Designing a minibinder against a Micromonosporaceae membrane protein

The target was a membrane protein from Micromonosporaceae, possibly just one domain of it.

Target sequence: MKRSLASIALMGATVMLMSACQKTATGPLETRYELTGDAQATVTPSITSVDDSGEPRTVTEEKANVPWSQLLVINQGETVLEATPSKGALACRIVVEKKEVAKVTGASGQKVTCKAGVGE

Starting binder sequence: QARWTIRELDRPGRDEDAPALYEIRSPRGRIAYFNISRRQGEALYDLLRDPEEARELRERTAPATTDAEEWRAFIEFFREYWRRVEEARRQ

A model of the two together, with the target as the first chain:
């Protein structure tokens, strides 16, 4: 009856936890961007990311249907999703590694802006 | 035979640590964009060209039943690969 050997397995888990606690290290992170709203609306989504070098990069789509989503993989820094609906109210979301880190619901016809830090 | 592919779309800076934009295509034709450093992009090119690494990538991503699961497996594998690259550079 030696449950002390289960401690060895726990030490392995501790090593995993130490690695997870080092989130300051760079690594590409799954960043998902979503827009929801009126099913008849179109949007002009714009995603801007600023990395540790301070240089912004913007990805835009001229006209898209709602619902809309995009996957971007980025290291760390700040990210912004902006969009204006052709009609109705629009909501934006940013999800980093399965965690919702930003959500905004706008007034009818108004631009929405979701901002989040990634990899902090 | 469908495979993971990569294409560099844009490179605004000259610094190898500056971000560049890459298009990654899954074997099923789904596309995601990687806004990552040029060094990381080159590591992705190396990963996909290395027969052993490409095989392991396919094995890690094959069980996925959704696009989201497939991309997560890809990203996790690349994160592990990148960590190995960084460790090797410290030697």

All structures and binding outcomes here were computed rather than measured.

The first mutant combined the binder edits Q40->K and R79->N, and the bottom line was far poorer predicted binding. Q40 had hydrogen-bonded to target N75. R79 had lain against target G27 and P28, hydrogen-bonding to the P28 backbone and forming a salt bridge with target E97. The mutant could not be placed reliably, perhaps because short, neutral asparagine cannot replace arginine's reach and charge.

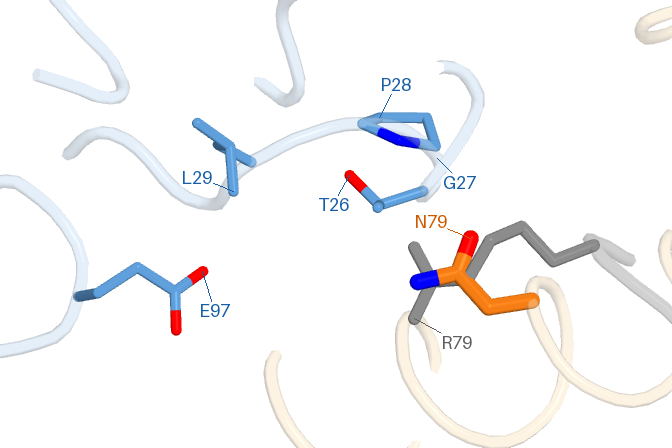
R79->N near target P28 and E97, with the old side chain gray, the new one orange and target residues blue. The close-ups each come from a single predicted structure, whose polar contacts are dashed; the text goes by what most predictions agree on, which may be fewer bonds.

In terms of predicted binding, N35->A with R72->Y was a step backward from the baseline, still the starting design. A35 kept the backbone hydrogen bond to target V73 but lost asparagine's contacts with target R57, as did binder P12. Y72 still touched target K98 but gave up the salt bridge to target E30. Either edit could have been responsible.

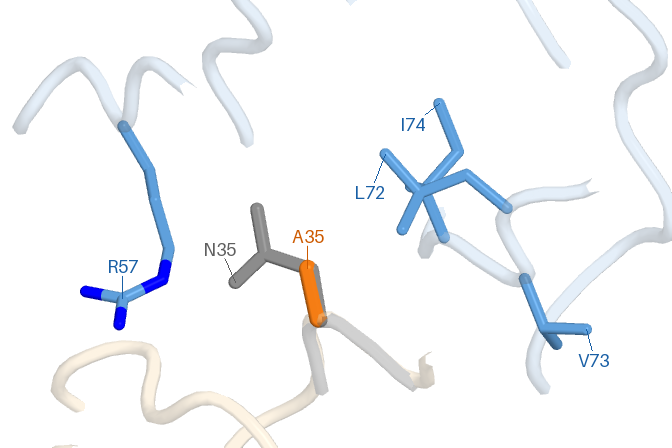
N35->A near target R57 and V73, with the old binder laid onto the new pose.

Under A32->V and I75->V, the modelled interface became weaker. V32 met target L71 just as alanine had. However, I75, on the binder's third helix, had rested against target E30 and V73, which the shorter valine only grazed. Looser packing was a plausible cause.

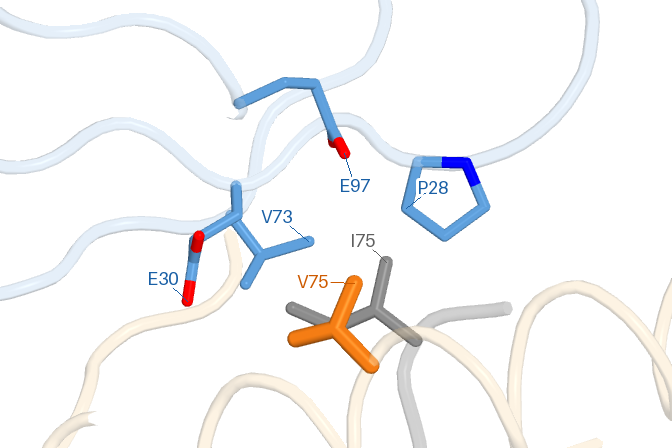
I75->V near target P28, E30 and V73.

When the binder took on P19->R, A32->M and F34->M, its predicted engagement was severely impaired. The original residues had touched target D51, L71 and V73, respectively. No dependable complex emerged, so the cost of these long, flexible replacements could not be apportioned.

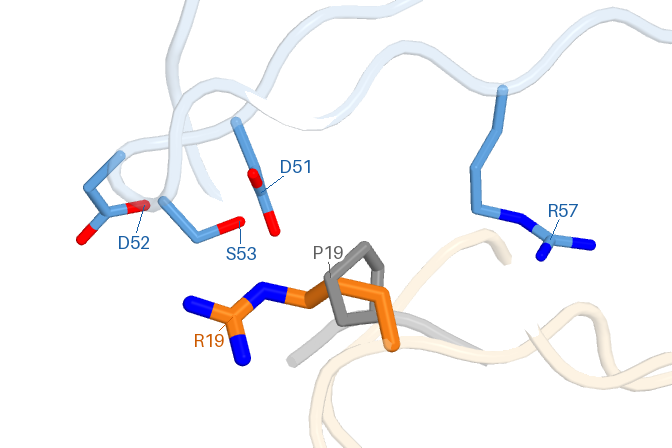
P19->R near target D51 and R57, laid onto the earlier pose.

Due to N35->V and R79->L, the computed interaction was badly undermined, leaving no credible arrangement. Neither hydrophobic side chain could reproduce the old polar bonds, from N35 to target R57 and from R79 to target P28 and E97. Suspicion again fell on losing R79, though it had not changed alone.

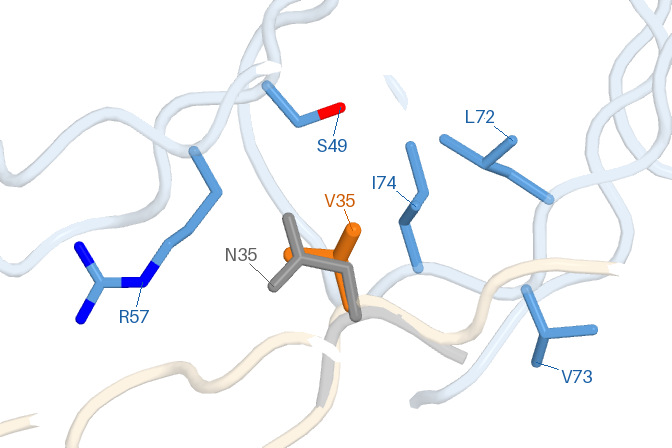
N35->V near target S49, R57 and V73.

For I31->T with S37->L, the bottom line was improved predicted binding. On the binder's third strand, I31 had made no lasting target contact, whereas T31 formed a backbone hydrogen bond to target Q70. Position 37 only brushed target N75 before and after. The new bond may have secured the strand, but neither edit was isolated. Both entered the baseline.

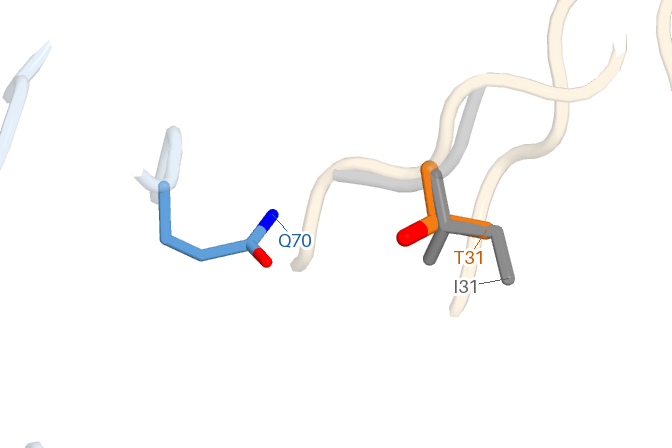
I31->T near target Q70, with the old binder laid onto the new pose.

P12->R with F34->I was predicted to be a long step backward. Loop residue P12 had leaned on target R57, and F34 on target V73. The mutant's position was too uncertain to read contacts from, but repulsion between arginines or loss of the broad aromatic ring could have mattered.

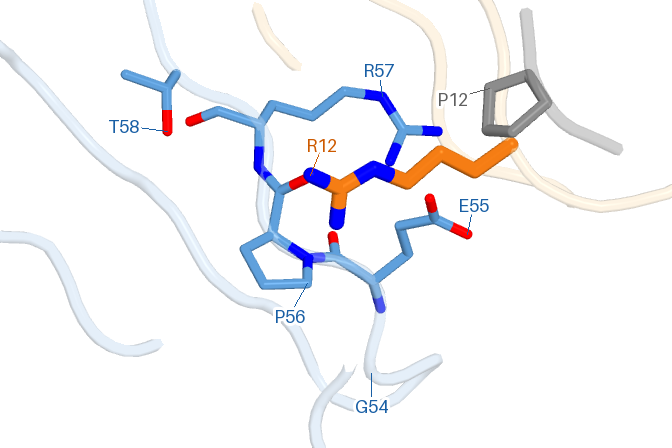
P12->R near target E55 and R57, laid onto the earlier pose.

Under L21->M, Y33->D and F34->Y, the predicted interface became much weaker, with no trustworthy docking. L21 had only skimmed target R57 and V59, while F34 had covered target V73. Y33 had contacted target V59 and Q70 and paired its backbone with target L71 and V73. Aspartate is small, charged and poorly suited to strands, making it a likely contributor.

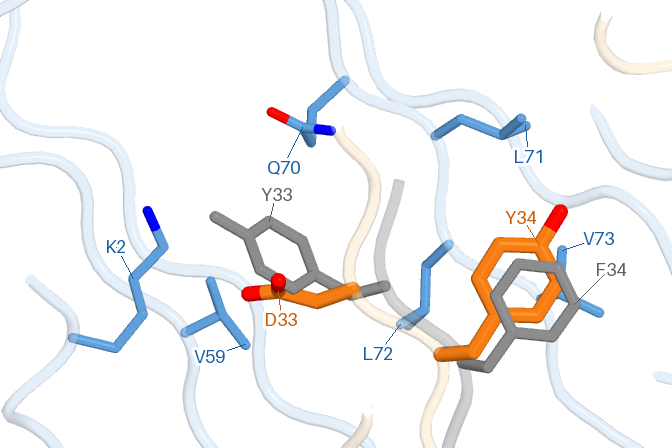
Y33->D and F34->Y near target V59, Q70 and V73, laid onto the earlier pose.

With I36->V, L37->I and I75->P, expected engagement was greatly impaired, and no convincing complex formed. I36 and L37 had made only glancing contacts around target N75, but I75 had sat against target E30 and V73. Proline lacks the backbone NH needed within a helix, so it may have distorted that surface.

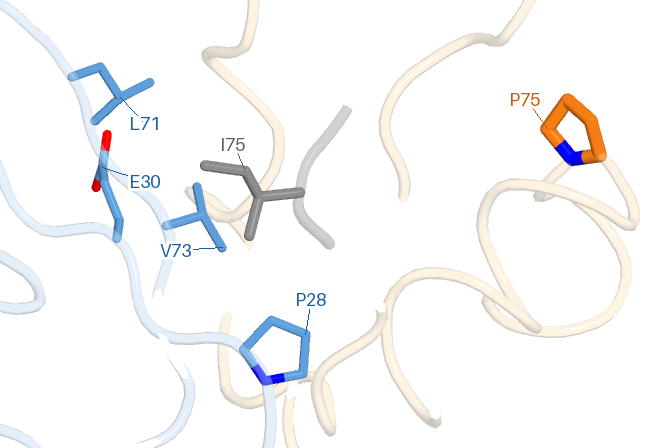
I75->P near target E30 and V73, laid onto the earlier pose.

Owing to P12->A, A32->G and N35->L, the modelled interaction was deeply undermined. P12 and N35 had both met target R57, and A32 had met target L71. Without a reliable structure the cause stayed open, although alanine and glycine would remove packing surface and loosen the backbone.

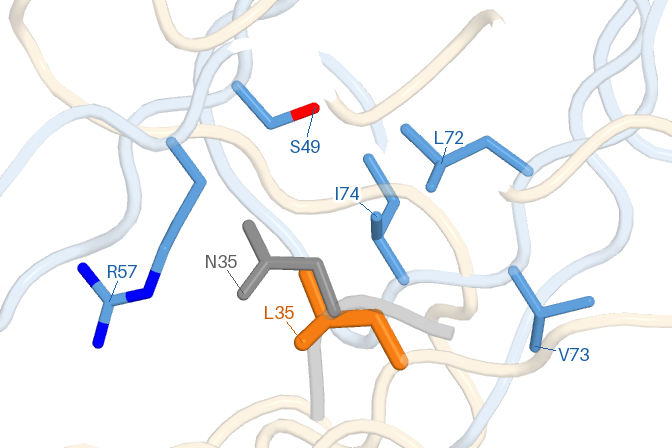
N35->L near target S49, R57 and V73, laid onto the earlier pose.

The bottom line on L9->F, P19->L and R72->E was much poorer predicted binding. Position 9 had no steady target contact either way. P19 had touched target D51 and S53, while L19 kept D51 and added a backbone hydrogen bond to target R57. E72 traded arginine's salt bridge with target E30 for one with target K98. New bonds evidently did not guarantee a better complex.

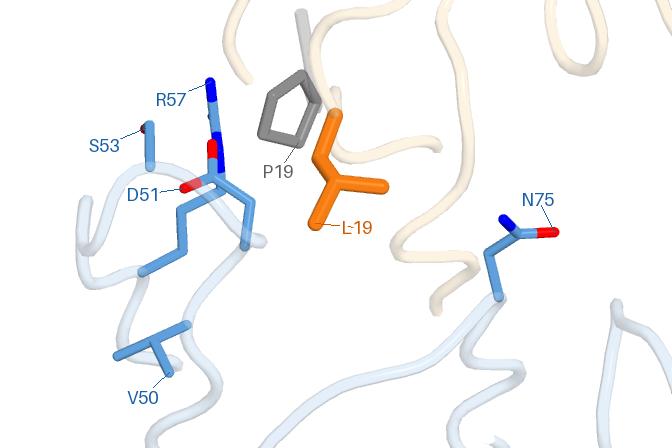
P19->L near target D51, S53 and R57.

In predicted binding, Y33->E, A68->S and I75->Y fell far behind the baseline and yielded no clear binding arrangement. A68 had scarcely reached target R32. An acid again replaced the ring that had met target V59 and Q70, and tyrosine may have been too bulky for the space I75 filled beside target E30 and V73.

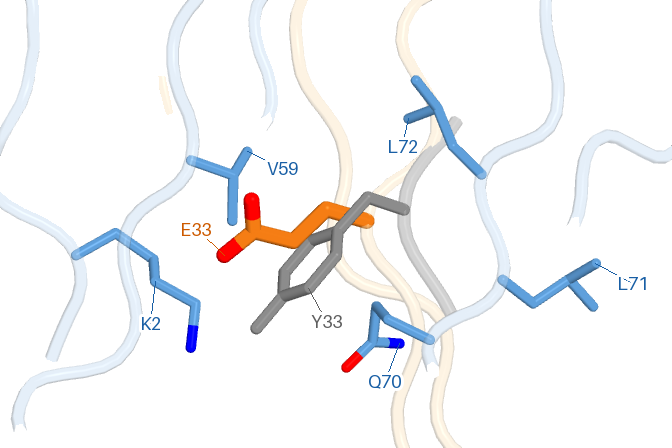
Y33->E near target V59 and Q70, laid onto the earlier pose.

Under A20->E and Q40->N, the computed interface weakened sharply, and the binder's placement became uncertain. A20 had lightly touched target R57, and Q40 had hydrogen-bonded to target N75. Asparagine offers the same amide on a side chain one carbon shorter, so it may have fallen short, though E20 could equally have been the problem.

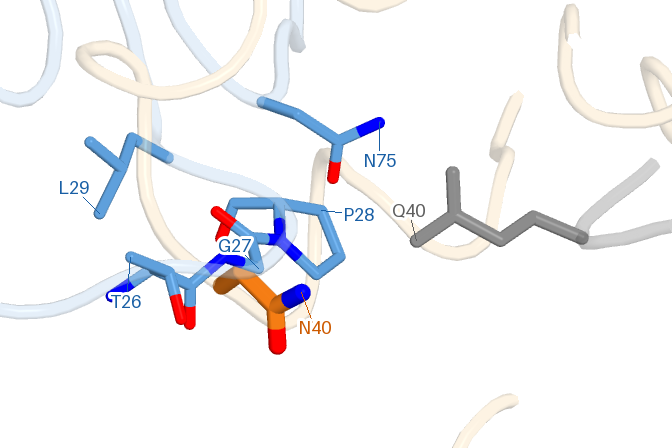
Q40->N near target P28 and N75, laid onto the earlier pose.

Once the binder took on R3->G and P19->A, its predicted engagement was enhanced. Position 3 had no persistent target contact in either form. A19 gave up proline's packing with target D51 and S53 but made a backbone hydrogen bond to target R57, and binder Y33 gained contact with target L72. L19 had made that bond too, so alanine's small size may also have mattered, as may G3. Both edits joined the baseline.

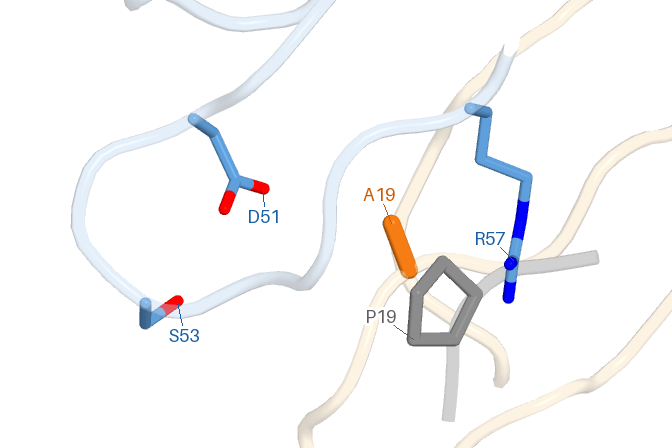
P19->A near target D51, S53 and R57.

Due to A19->L and A20->M, the predicted interaction was heavily undermined. L19 pressed against target D51, but this time the backbone bond to target R57 disappeared. M20 lost alanine's faint contact with R57, and binder R72 lost a salt bridge to target E97. This stretch of the second strand seemed to have little room for bulk.

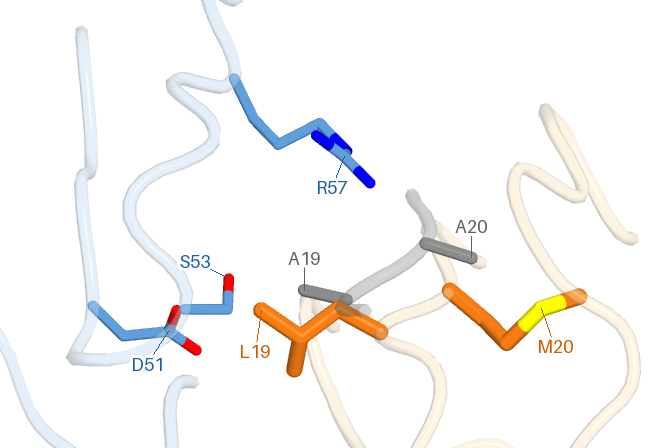
A19->L and A20->M near target D51, S53 and R57.

For N35->H, E42->Q and A73->I, the bottom line was better predicted binding. Like asparagine in the baseline, H35 hydrogen-bonded to target S49, touched target R57 and paired its backbone with target V73, but it also packed against S49. Binder L21 gained packing with target R57, while binder R72 lost its bridge to target E97. Positions 42 and 73 made no steady target contact, so the fuller fit around H35 was a plausible, unproven explanation. All three edits were carried forward.

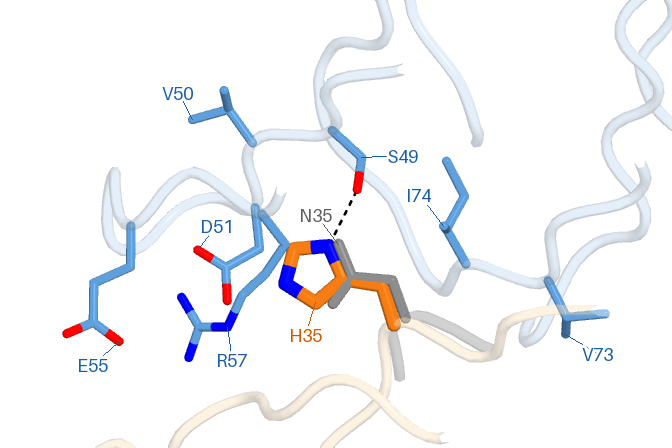
N35->H near target S49, R57 and V73.

In terms of expected binding, R60->Q, R72->D and R79->H were a major step backward. Position 60 stayed off the interface. D72 turned arginine's like-charge encounter with target K98 into a salt bridge, but put a negative charge near target E30. H79 only grazed target G27 and P28, losing the bonds to target P28 and E97. Both changes on the third helix probably hurt.

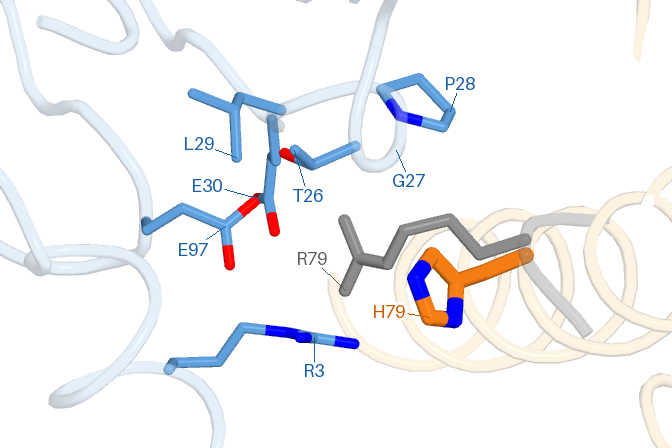
R79->H near target G27, P28 and E97.

Under E16->P and H35->L, the modelled interface became neither stronger nor weaker, and the baseline stayed. Position 16 made no steady target contact. L35 lost the hydrogen bond to target S49 but retained packing with S49 and R57 and backbone pairing with target V73. Filling this space apparently mattered more than the side-chain bond. This also hinted that P12->A or A32->G had caused the earlier L35 mutant's decline, although the baseline had since changed.

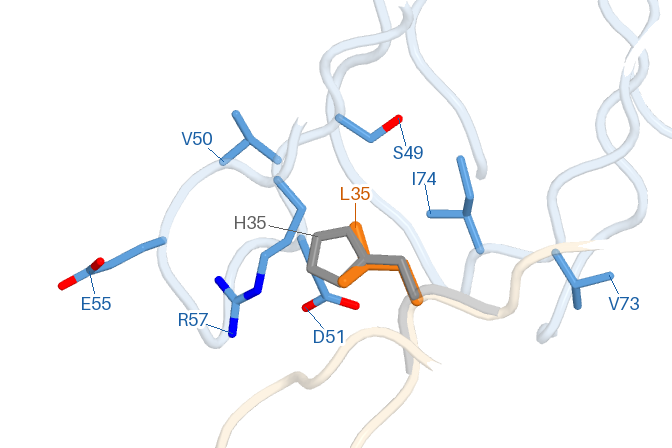
H35->L near target S49, R57 and V73.

The best design overall carried R3->G, P19->A, I31->T, N35->H, S37->L, E42->Q and A73->I. It had a confidently modelled interface and was predicted to bind far better than the start.

Final binder sequence: QAGWTIRELDRPGRDEDAAALYEIRSPRGRTAYFHILRRQGQALYDLLRDPEEARELRERTAPATTDAEEWRIFIEFFREYWRRVEEARRQ

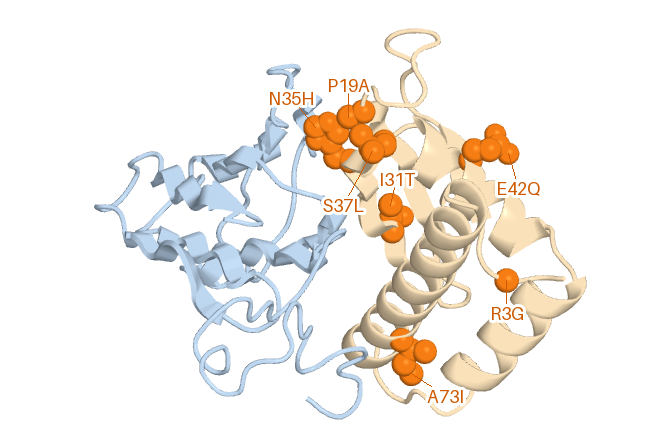
The final complex, with the target pale blue, the binder pale orange and side chains that differ from the start as orange spheres.

Since edits always came in groups, preferences at single positions remained inferences. The predictions favored a binder strand paired with target L71 and V73, with T31 bonding to target Q70, a small A32, aromatic Y33 and F34, and histidine or leucine at 35 against target S49 and R57. Around target R57, they favored keeping binder D10's salt bridge, P12, L21 and small residues at 19 and 20. They also favored Q40 reaching target N75, and a helix presenting W71 to target L71, I75 to target E30 and V73, F78 to target P28, and a long, positive R79 to target P28 and E97. The predictions argued against binder designs with acids at 33 or 72, bulk at 19 and 20, shorter side chains at 40 or 79, or smaller, bulkier or helix-breaking replacements for I75.